The target is an HTH arsR-type domain-containing protein from unclassified Candidatus Rokubacteria.

Target sequence: MALLKIAQPHARAAAARSFHALADETRLRILDLLRDGERCVCELQDWLGMSQSALSFHLKTMKDAGLLIDRRQGRWVYYRLNPAGLSALEDTLSGLINHS

Starting minibinder sequence: MKYFVYRNENLMAGLGYDEENEKYKMNFDYQGFYSEALVDVDEEEALKGFKEVAEFYGVEDLSEIKEVSKEEHEEFLEKMMERIRNR

Folding the sequences together gives this model.
Amino acid sequence: MALLKIAQPHARAAAARSFHALADETRLRILDLLRDGERCVCELQDWLGMSQSALSFHLKTMKDAGLLIDRRQGRWVYYRLNPAGLSALEDTLSGLINHS
Amino acid sequence: MKYFVYRNENLMAGLGYDEENEKYKMNFDYQGFYSEALVDVDEEEALKGFKEVAEFYGVEDLSEIKEVSKEEHEEFLEKMMERIRNR
């Protein structure tokens, strides 16, 4: 007998971490800034007008939640959206909507 | 090297220097969601960002962020991890 995805404790914990990572206006703005492609941290900092260390914390939180992927090139760090992580959240919400 | 802690009913937060990575490290446990980051910046910039993140988590009085000894910071983080493990 197959277990429901969200009924499993580890699946609920993973989803909660992802939704927690998105429950912030700054992190939602980061998603929007990355929707058209990869950006370096310097560009994100310029657009968001926030300190480098606070931005780094937000990006790390989102990366650890599986929403972003980073790439290093020399001293530059780039971030992009993680399609797999975003798909997982979309699937969770779609599953709830489709039961009715 | 300076070390900082903050605690209220919803948040435990710490800022300290991580000697292994030679970078400042922020630790936040907010309403049961733990996050940490290493930041490659000087102390002034690290503290500025720590305060900004604390404000994002609803801290209204930043003067309640306490400078503590390295040992006190270590004990604080151990209590944070113990809370997480006992959840």
């Amino acid at each position: 007998m197959a277990l429901l995805k969200i009924a499993q404790p580890h699946a609920r914990a993973a989803a909660a971490r992802s939704f927690h990572a998105l429950a912030d206006e700054t992190r939602l703005r980061i998603l929007d800034l990355l929707r058209d492609g990869e950006r370096c941290v310097c560009e994100l900092q310029d657009w968001l007008g926030m300190s480098q260390s606070a931005l780094s914390f937000h990006l790390k939180t989102m990366k650890d939640a599986g929403l972003l992927i980073d790439r290093r090139q020399g001293r530059w760090v780039y971030y992009r959206l993680n399609p797999a992580g975003l798909s997982a959240l979309e699937d969770t919400l779609s599953g709830l909507i489709n039961h009715s | 090297m300076k070390y900082f802690v903050y605690r209220n009913e919803n948040l435990m937060a710490g800022l300290g220097y991580d000697e292994e990575n030679e970078k400042y490290k922020m630790n936040f446990d907010y309403q049961g969601f733990y996050s940490e980051a290493l930041v490659d910046v000087d102390e002034e910039e690290a503290l500025k960002g720590f305060k900004e993140v604390a404000e994002f988590y609803g801290v209204e009085d930043l003067s309640e962020i306490k400078e503590v000894s390295k040992e006190e910071h270590e004990e604080f983080l151990e209590k944070m991890m113990e809370r997480i493990r006992n959840r």

All structures and binding effects described here come from computation rather than experiment.

Changing the binder's alanine 46 to threonine and tyrosine 57 to methionine is predicted to weaken binding. Both lie in the first helix. Thr46, like alanine, only grazes target Ser53. Met57 still meets target Phe57, but binder Met26 loses contact with that ring, suggesting a looser hydrophobic cluster.

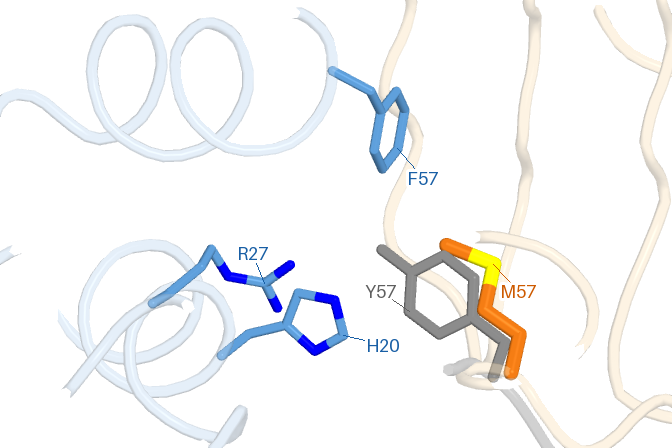
Tyrosine 57 to methionine near target His20, Arg27 and Phe57, with the old side chain gray, the new one orange and target residues blue. The close-ups each come from a single predicted structure, whose polar contacts are dashed; the discussion ignores those that don't recur across predictions.

Phenylalanine 28 to tyrosine, in the third strand, together with alanine 46 to serine, is predicted to diminish binding. Position 28 still rests against target Phe57, and position 46 remains at the fringe of target Ser53. Each substitution adds a hydroxyl without a new bond to the target, but the contacts do not explain the loss.

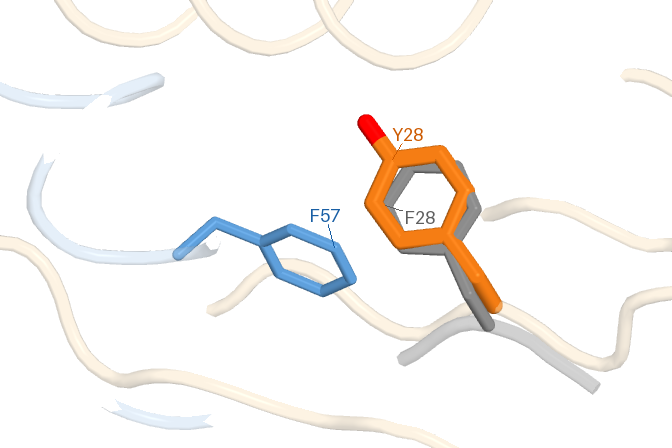
Phenylalanine 28 to tyrosine beside target Phe57.

A variant with tyrosine 30 to histidine and glutamate 45 to aspartate is predicted to strengthen binding. Tyr30, in the third strand, hardly reached target His20, whereas His30 hydrogen-bonds to it through both side chain and backbone. Helical Asp45 retains the glutamate's bonds to target Gln52 and Ser53 and adds another to Ser53, although binder Gly49 loses its bond there. The shorter polar side chains may fit better, and the pair enters the parent sequence.

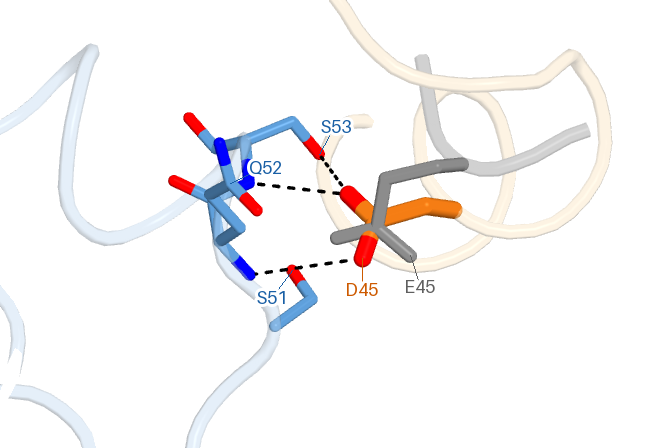
Glutamate 45 to aspartate with target Ser51, Gln52 and Ser53.

Binding is predicted to weaken when valine 41 changes to leucine. This loop position extends its contact from target Gln52 to Ser53 as well, but binder Asp45 loses its recently gained bond to Ser53. The larger side chain may crowd this polar patch.

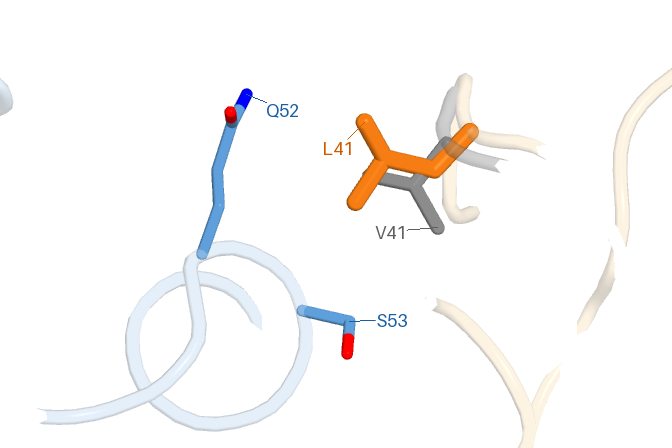
Valine 41 to leucine beside target Gln52 and Ser53.

Phenylalanine 33 to leucine is predicted to diminish binding sharply. From the fourth strand, the ring spans target Ala16, Arg17 and His20, while leucine reaches only His20. Binder His30 also loses its bonds to His20, and Asp45 a bond to target Ser53. A broad aromatic face appears to suit this helical surface.

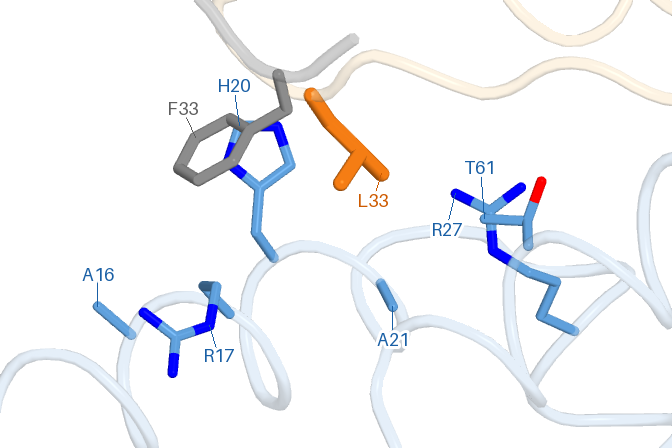
Phenylalanine 33 to leucine with target Ala16, Arg17, His20 and nearby residues.

Together, methionine 26 to leucine and valine 41 to threonine are predicted to boost binding. Leu26, in the third strand, keeps target Phe57 but releases Ser53, and Thr41 sits more lightly against target Gln52 than valine did. Binder Val39 now reaches target Gln52 and Ser56, and the backbone of binder Asp40 bonds to Gln52, although His30 loses its backbone bond to target His20. Closer seating of the strand end and loop may account for the gain. Both substitutions are carried forward.

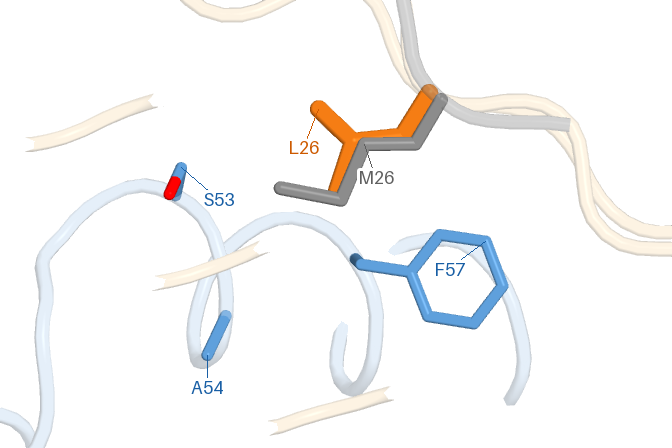
Methionine 26 to leucine with target Ser53, Ala54 and Phe57.

Histidine 30 to methionine combined with valine 39 to alanine is predicted to weaken binding. Met30 touches target His20 but gives up the hydrogen bond. Ala39, in the fourth strand, keeps only target Ser53, losing Gln52 and Ser56, and binder Tyr57 parts from target His20. Either substitution could be responsible.

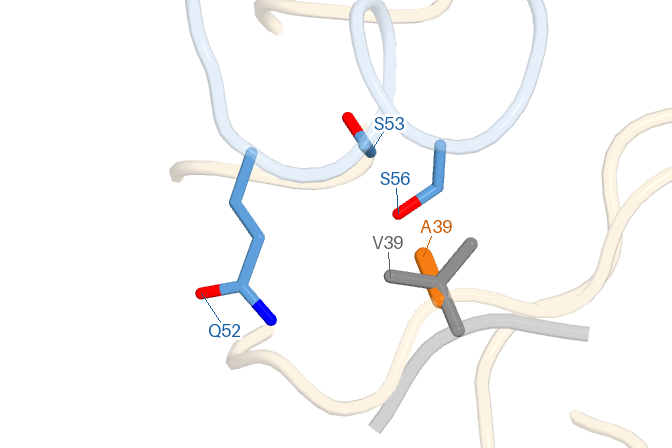
Valine 39 to alanine with target Gln52, Ser53 and Ser56.

Glutamate 52 to valine with tyrosine 57 to asparagine is predicted to weaken binding greatly. Val52, in the first helix, still touches target Ala54 but cannot reproduce the glutamate's bonds to target Ser51, and binder Gly49 also loses its bond to that serine. Asn57 makes no persistent contact where tyrosine lay against target His20 and Phe57. The helix thus loses both polar and aromatic support.

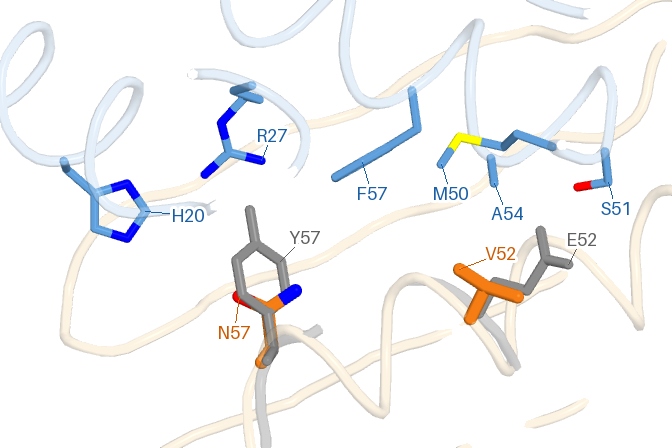
Glutamate 52 to valine and tyrosine 57 to asparagine, with target residues including His20, Ser51, Ala54 and Phe57.

On its own, alanine 46 to glutamate is predicted to diminish binding markedly. The position still only brushes target Ser53, yet binder Val39 loses target Gln52 and Ser56, and Asp40 loses its backbone bond to Gln52. The effect seems indirect, perhaps because alanine helps the helix sit correctly beside the preceding loop.

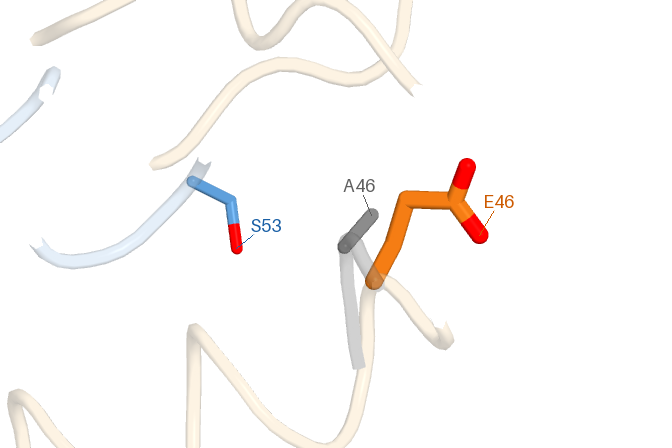
Alanine 46 to glutamate near target Ser53.

Valine 39 to threonine plus glycine 49 to threonine is predicted to weaken binding severely. Thr39 retains only a faint contact with target Ser53. Thr49 touches target Ala54 but lacks the glycine's backbone bonds to target Ser51 and Ser53. Binder Asp40 and Asp45 lose bonds to target Gln52, and Ala37 leaves target Lys60. A side chain at position 49 may prevent the helix from approaching closely, although this variant does not isolate that effect.

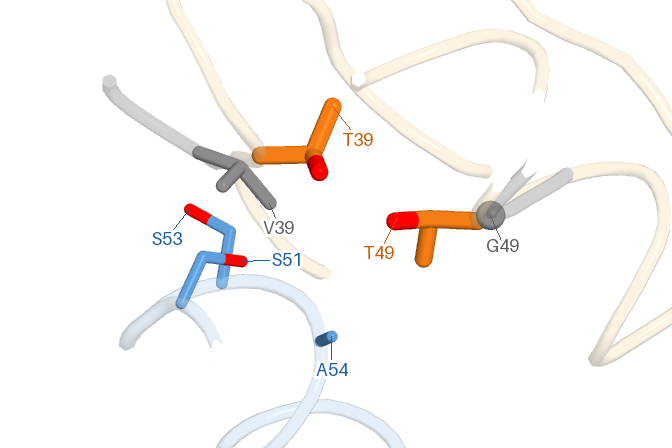
Valine 39 to threonine and glycine 49 to threonine near target Ser51, Ser53 and Ala54, with the old binder superimposed on the new pose.

Pairing leucine 26 to serine with phenylalanine 56 to tyrosine is predicted to diminish binding substantially. Small, polar Ser26 scarcely reaches target Phe57, probably leaving the ring less well covered. Tyr56, in the first helix, keeps the phenylalanine's contact with target His58 but loses Met50.

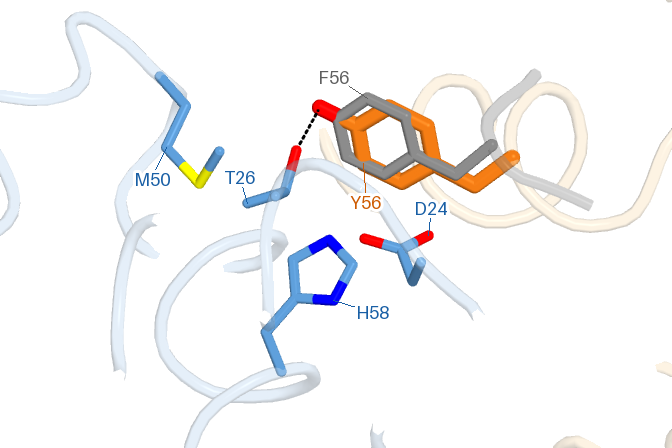
Phenylalanine 56 to tyrosine with target Asp24, Thr26, Met50 and His58.

Asparagine 27 to serine with threonine 41 to valine is predicted to leave binding essentially unchanged. Neither residue at strand position 27 engages the target consistently. Val41 regains contact with target Gln52, and the backbones of binder His30 and Tyr34 bond to target His20 and Arg17, respectively. These gains may be offset as binder Val39 and Asp40 lose Gln52 and Val39 loses target Ser56. The parent sequence is retained.

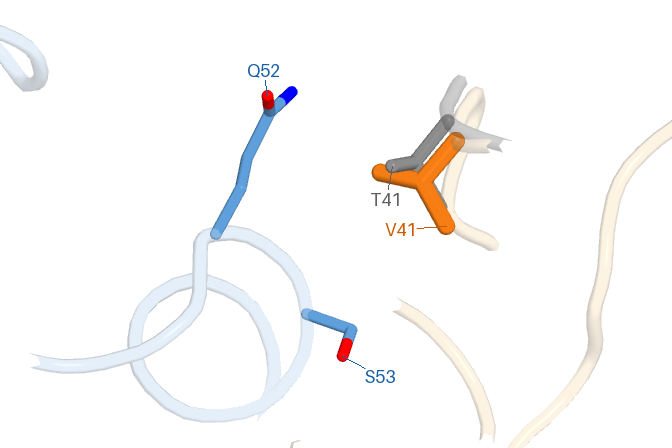
Threonine 41 to valine beside target Gln52 and Ser53.

Alanine 37 to proline and alanine 46 to arginine are jointly predicted to weaken binding considerably. Pro37 still meets target Phe57 and Lys60, and Arg46 stays marginal to target Ser53. Elsewhere, binder Leu26 loses target Phe57, His30 its bond to target His20, and Phe33 its contact with target Ala16. Proline lacks an amide hydrogen and may distort the fourth strand, while arginine may repeat the difficulty of replacing Ala46.

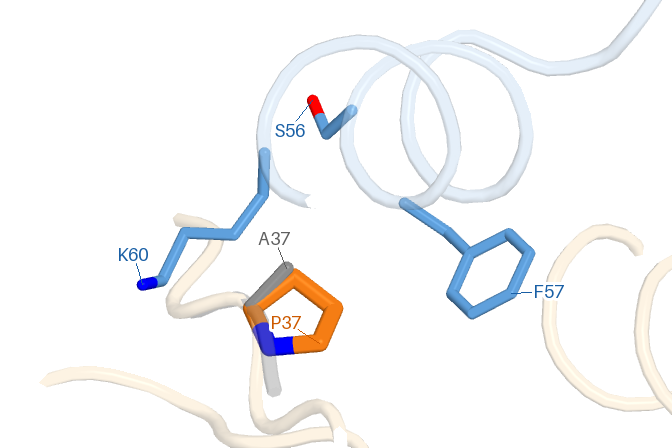
Alanine 37 to proline with target Ser56, Phe57 and Lys60.

Tyrosine 57 to arginine is predicted to diminish binding steeply. The ring's contacts with target His20 and Phe57 disappear, and a positive charge arrives near target Arg27. Lost packing and repulsion probably both contribute.

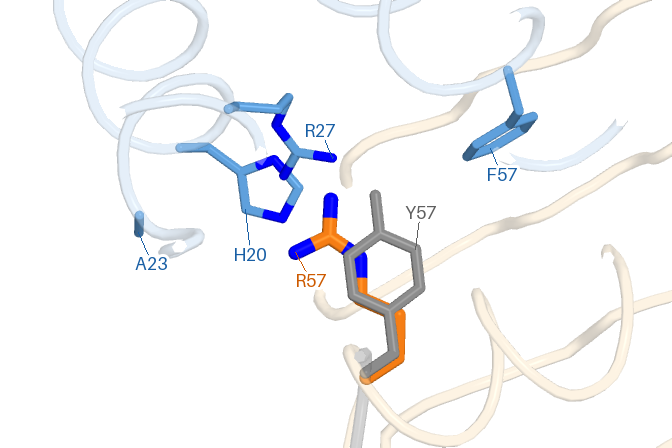
Tyrosine 57 to arginine with target His20, Ala23, Arg27 and Phe57.

Phenylalanine 56 to alanine is predicted to strengthen binding. The ring lay against target Met50 and His58, whereas alanine only skims target Asp24 and His58. Neighboring binder Tyr57, however, gains a hydrogen bond to target Arg27. Removing bulk may let the helix settle where this bond can form. Ala56 joins the parent sequence.

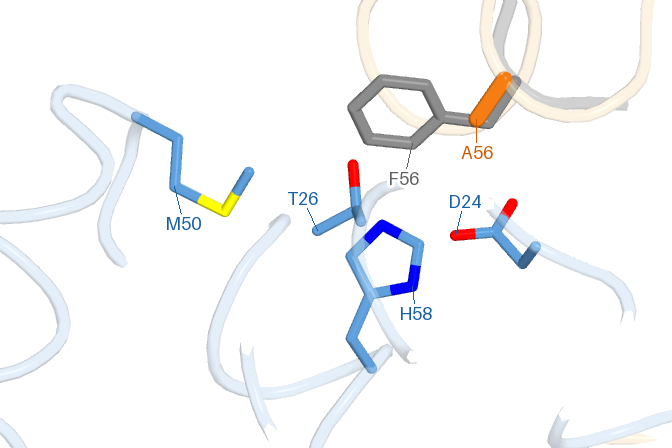
Phenylalanine 56 to alanine with target Asp24, Thr26, Met50 and His58.

With tyrosine 34 to aspartate and tyrosine 57 to lysine, binding is predicted to weaken. Asp34, in the fourth strand, lacks the backbone bond that Tyr34 made to target Arg17. Lys57 keeps contact with target Phe57 but replaces the bond to Arg27 with a likely repulsive positive charge. Binder His30 also loses a bond to target His20.

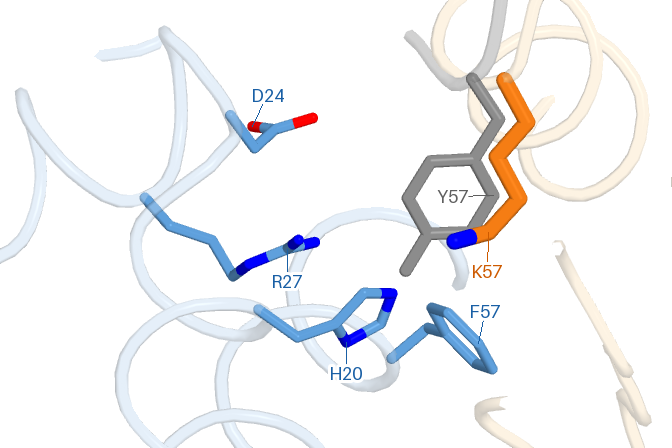
Tyrosine 57 to lysine with target His20, Asp24, Arg27 and Phe57.

Histidine 30 to aspartate alongside phenylalanine 33 to aspartate is predicted to diminish binding. Asp30 preserves a side-chain bond to target His20 but not the backbone bond. Asp33, like the earlier leucine, touches His20 while losing target Ala16 and Arg17, again suggesting that ring coverage matters. Binder Ser35 loses its bond to target Thr61, and Val39 loses target Gln52 and Ser56.

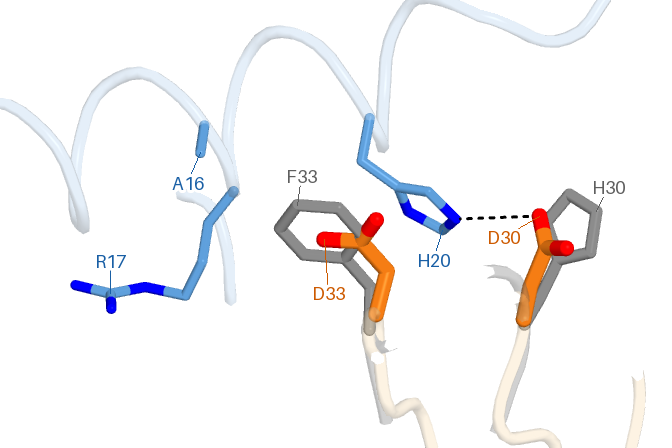
Phenylalanine 33 to aspartate and histidine 30 to aspartate with target Ala16, Arg17 and His20.

The best design carries methionine 26 to leucine, tyrosine 30 to histidine, valine 41 to threonine, glutamate 45 to aspartate and phenylalanine 56 to alanine. Its interface is modelled with confidence, and it is predicted to bind much more strongly than the starting design.

Final sequence: MKYFVYRNENLMAGLGYDEENEKYKLNFDHQGFYSEALVDTDEEDALKGFKEVAEAYGVEDLSEIKEVSKEEHEEFLEKMMERIRNR

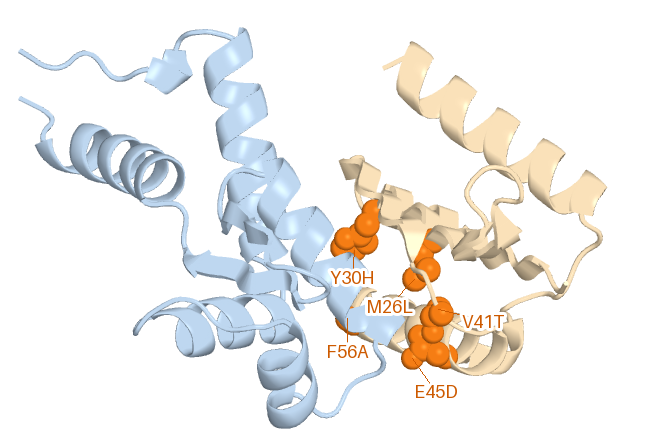
The final complex, with the target pale blue, the binder pale orange and side chains that differ from the start as orange spheres.

The predictions favor a largely hydrophobic cradle for target Phe57, formed by binder Leu26, Phe28, Ala37, Val53 and Tyr57, with the tyrosine also bonding to target Arg27. Around target His20, they favor an aromatic ring at binder position 33 and a hydrogen-bonding histidine at 30. Target Ser51, Gln52 and Ser53 are best met by acidic side chains at binder positions 45 and 52, valine at 39 and the close backbone approach of Gly49. Alanine is preferred at 46 and, despite making fewer contacts than phenylalanine, at 56. The predictions disfavor positive charge at 57, loss of the ring at 33 and leucine at 41. On the less direct evidence of paired substitutions, they also disfavor proline at 37, threonine at 49 and small polar residues at 26 and 39.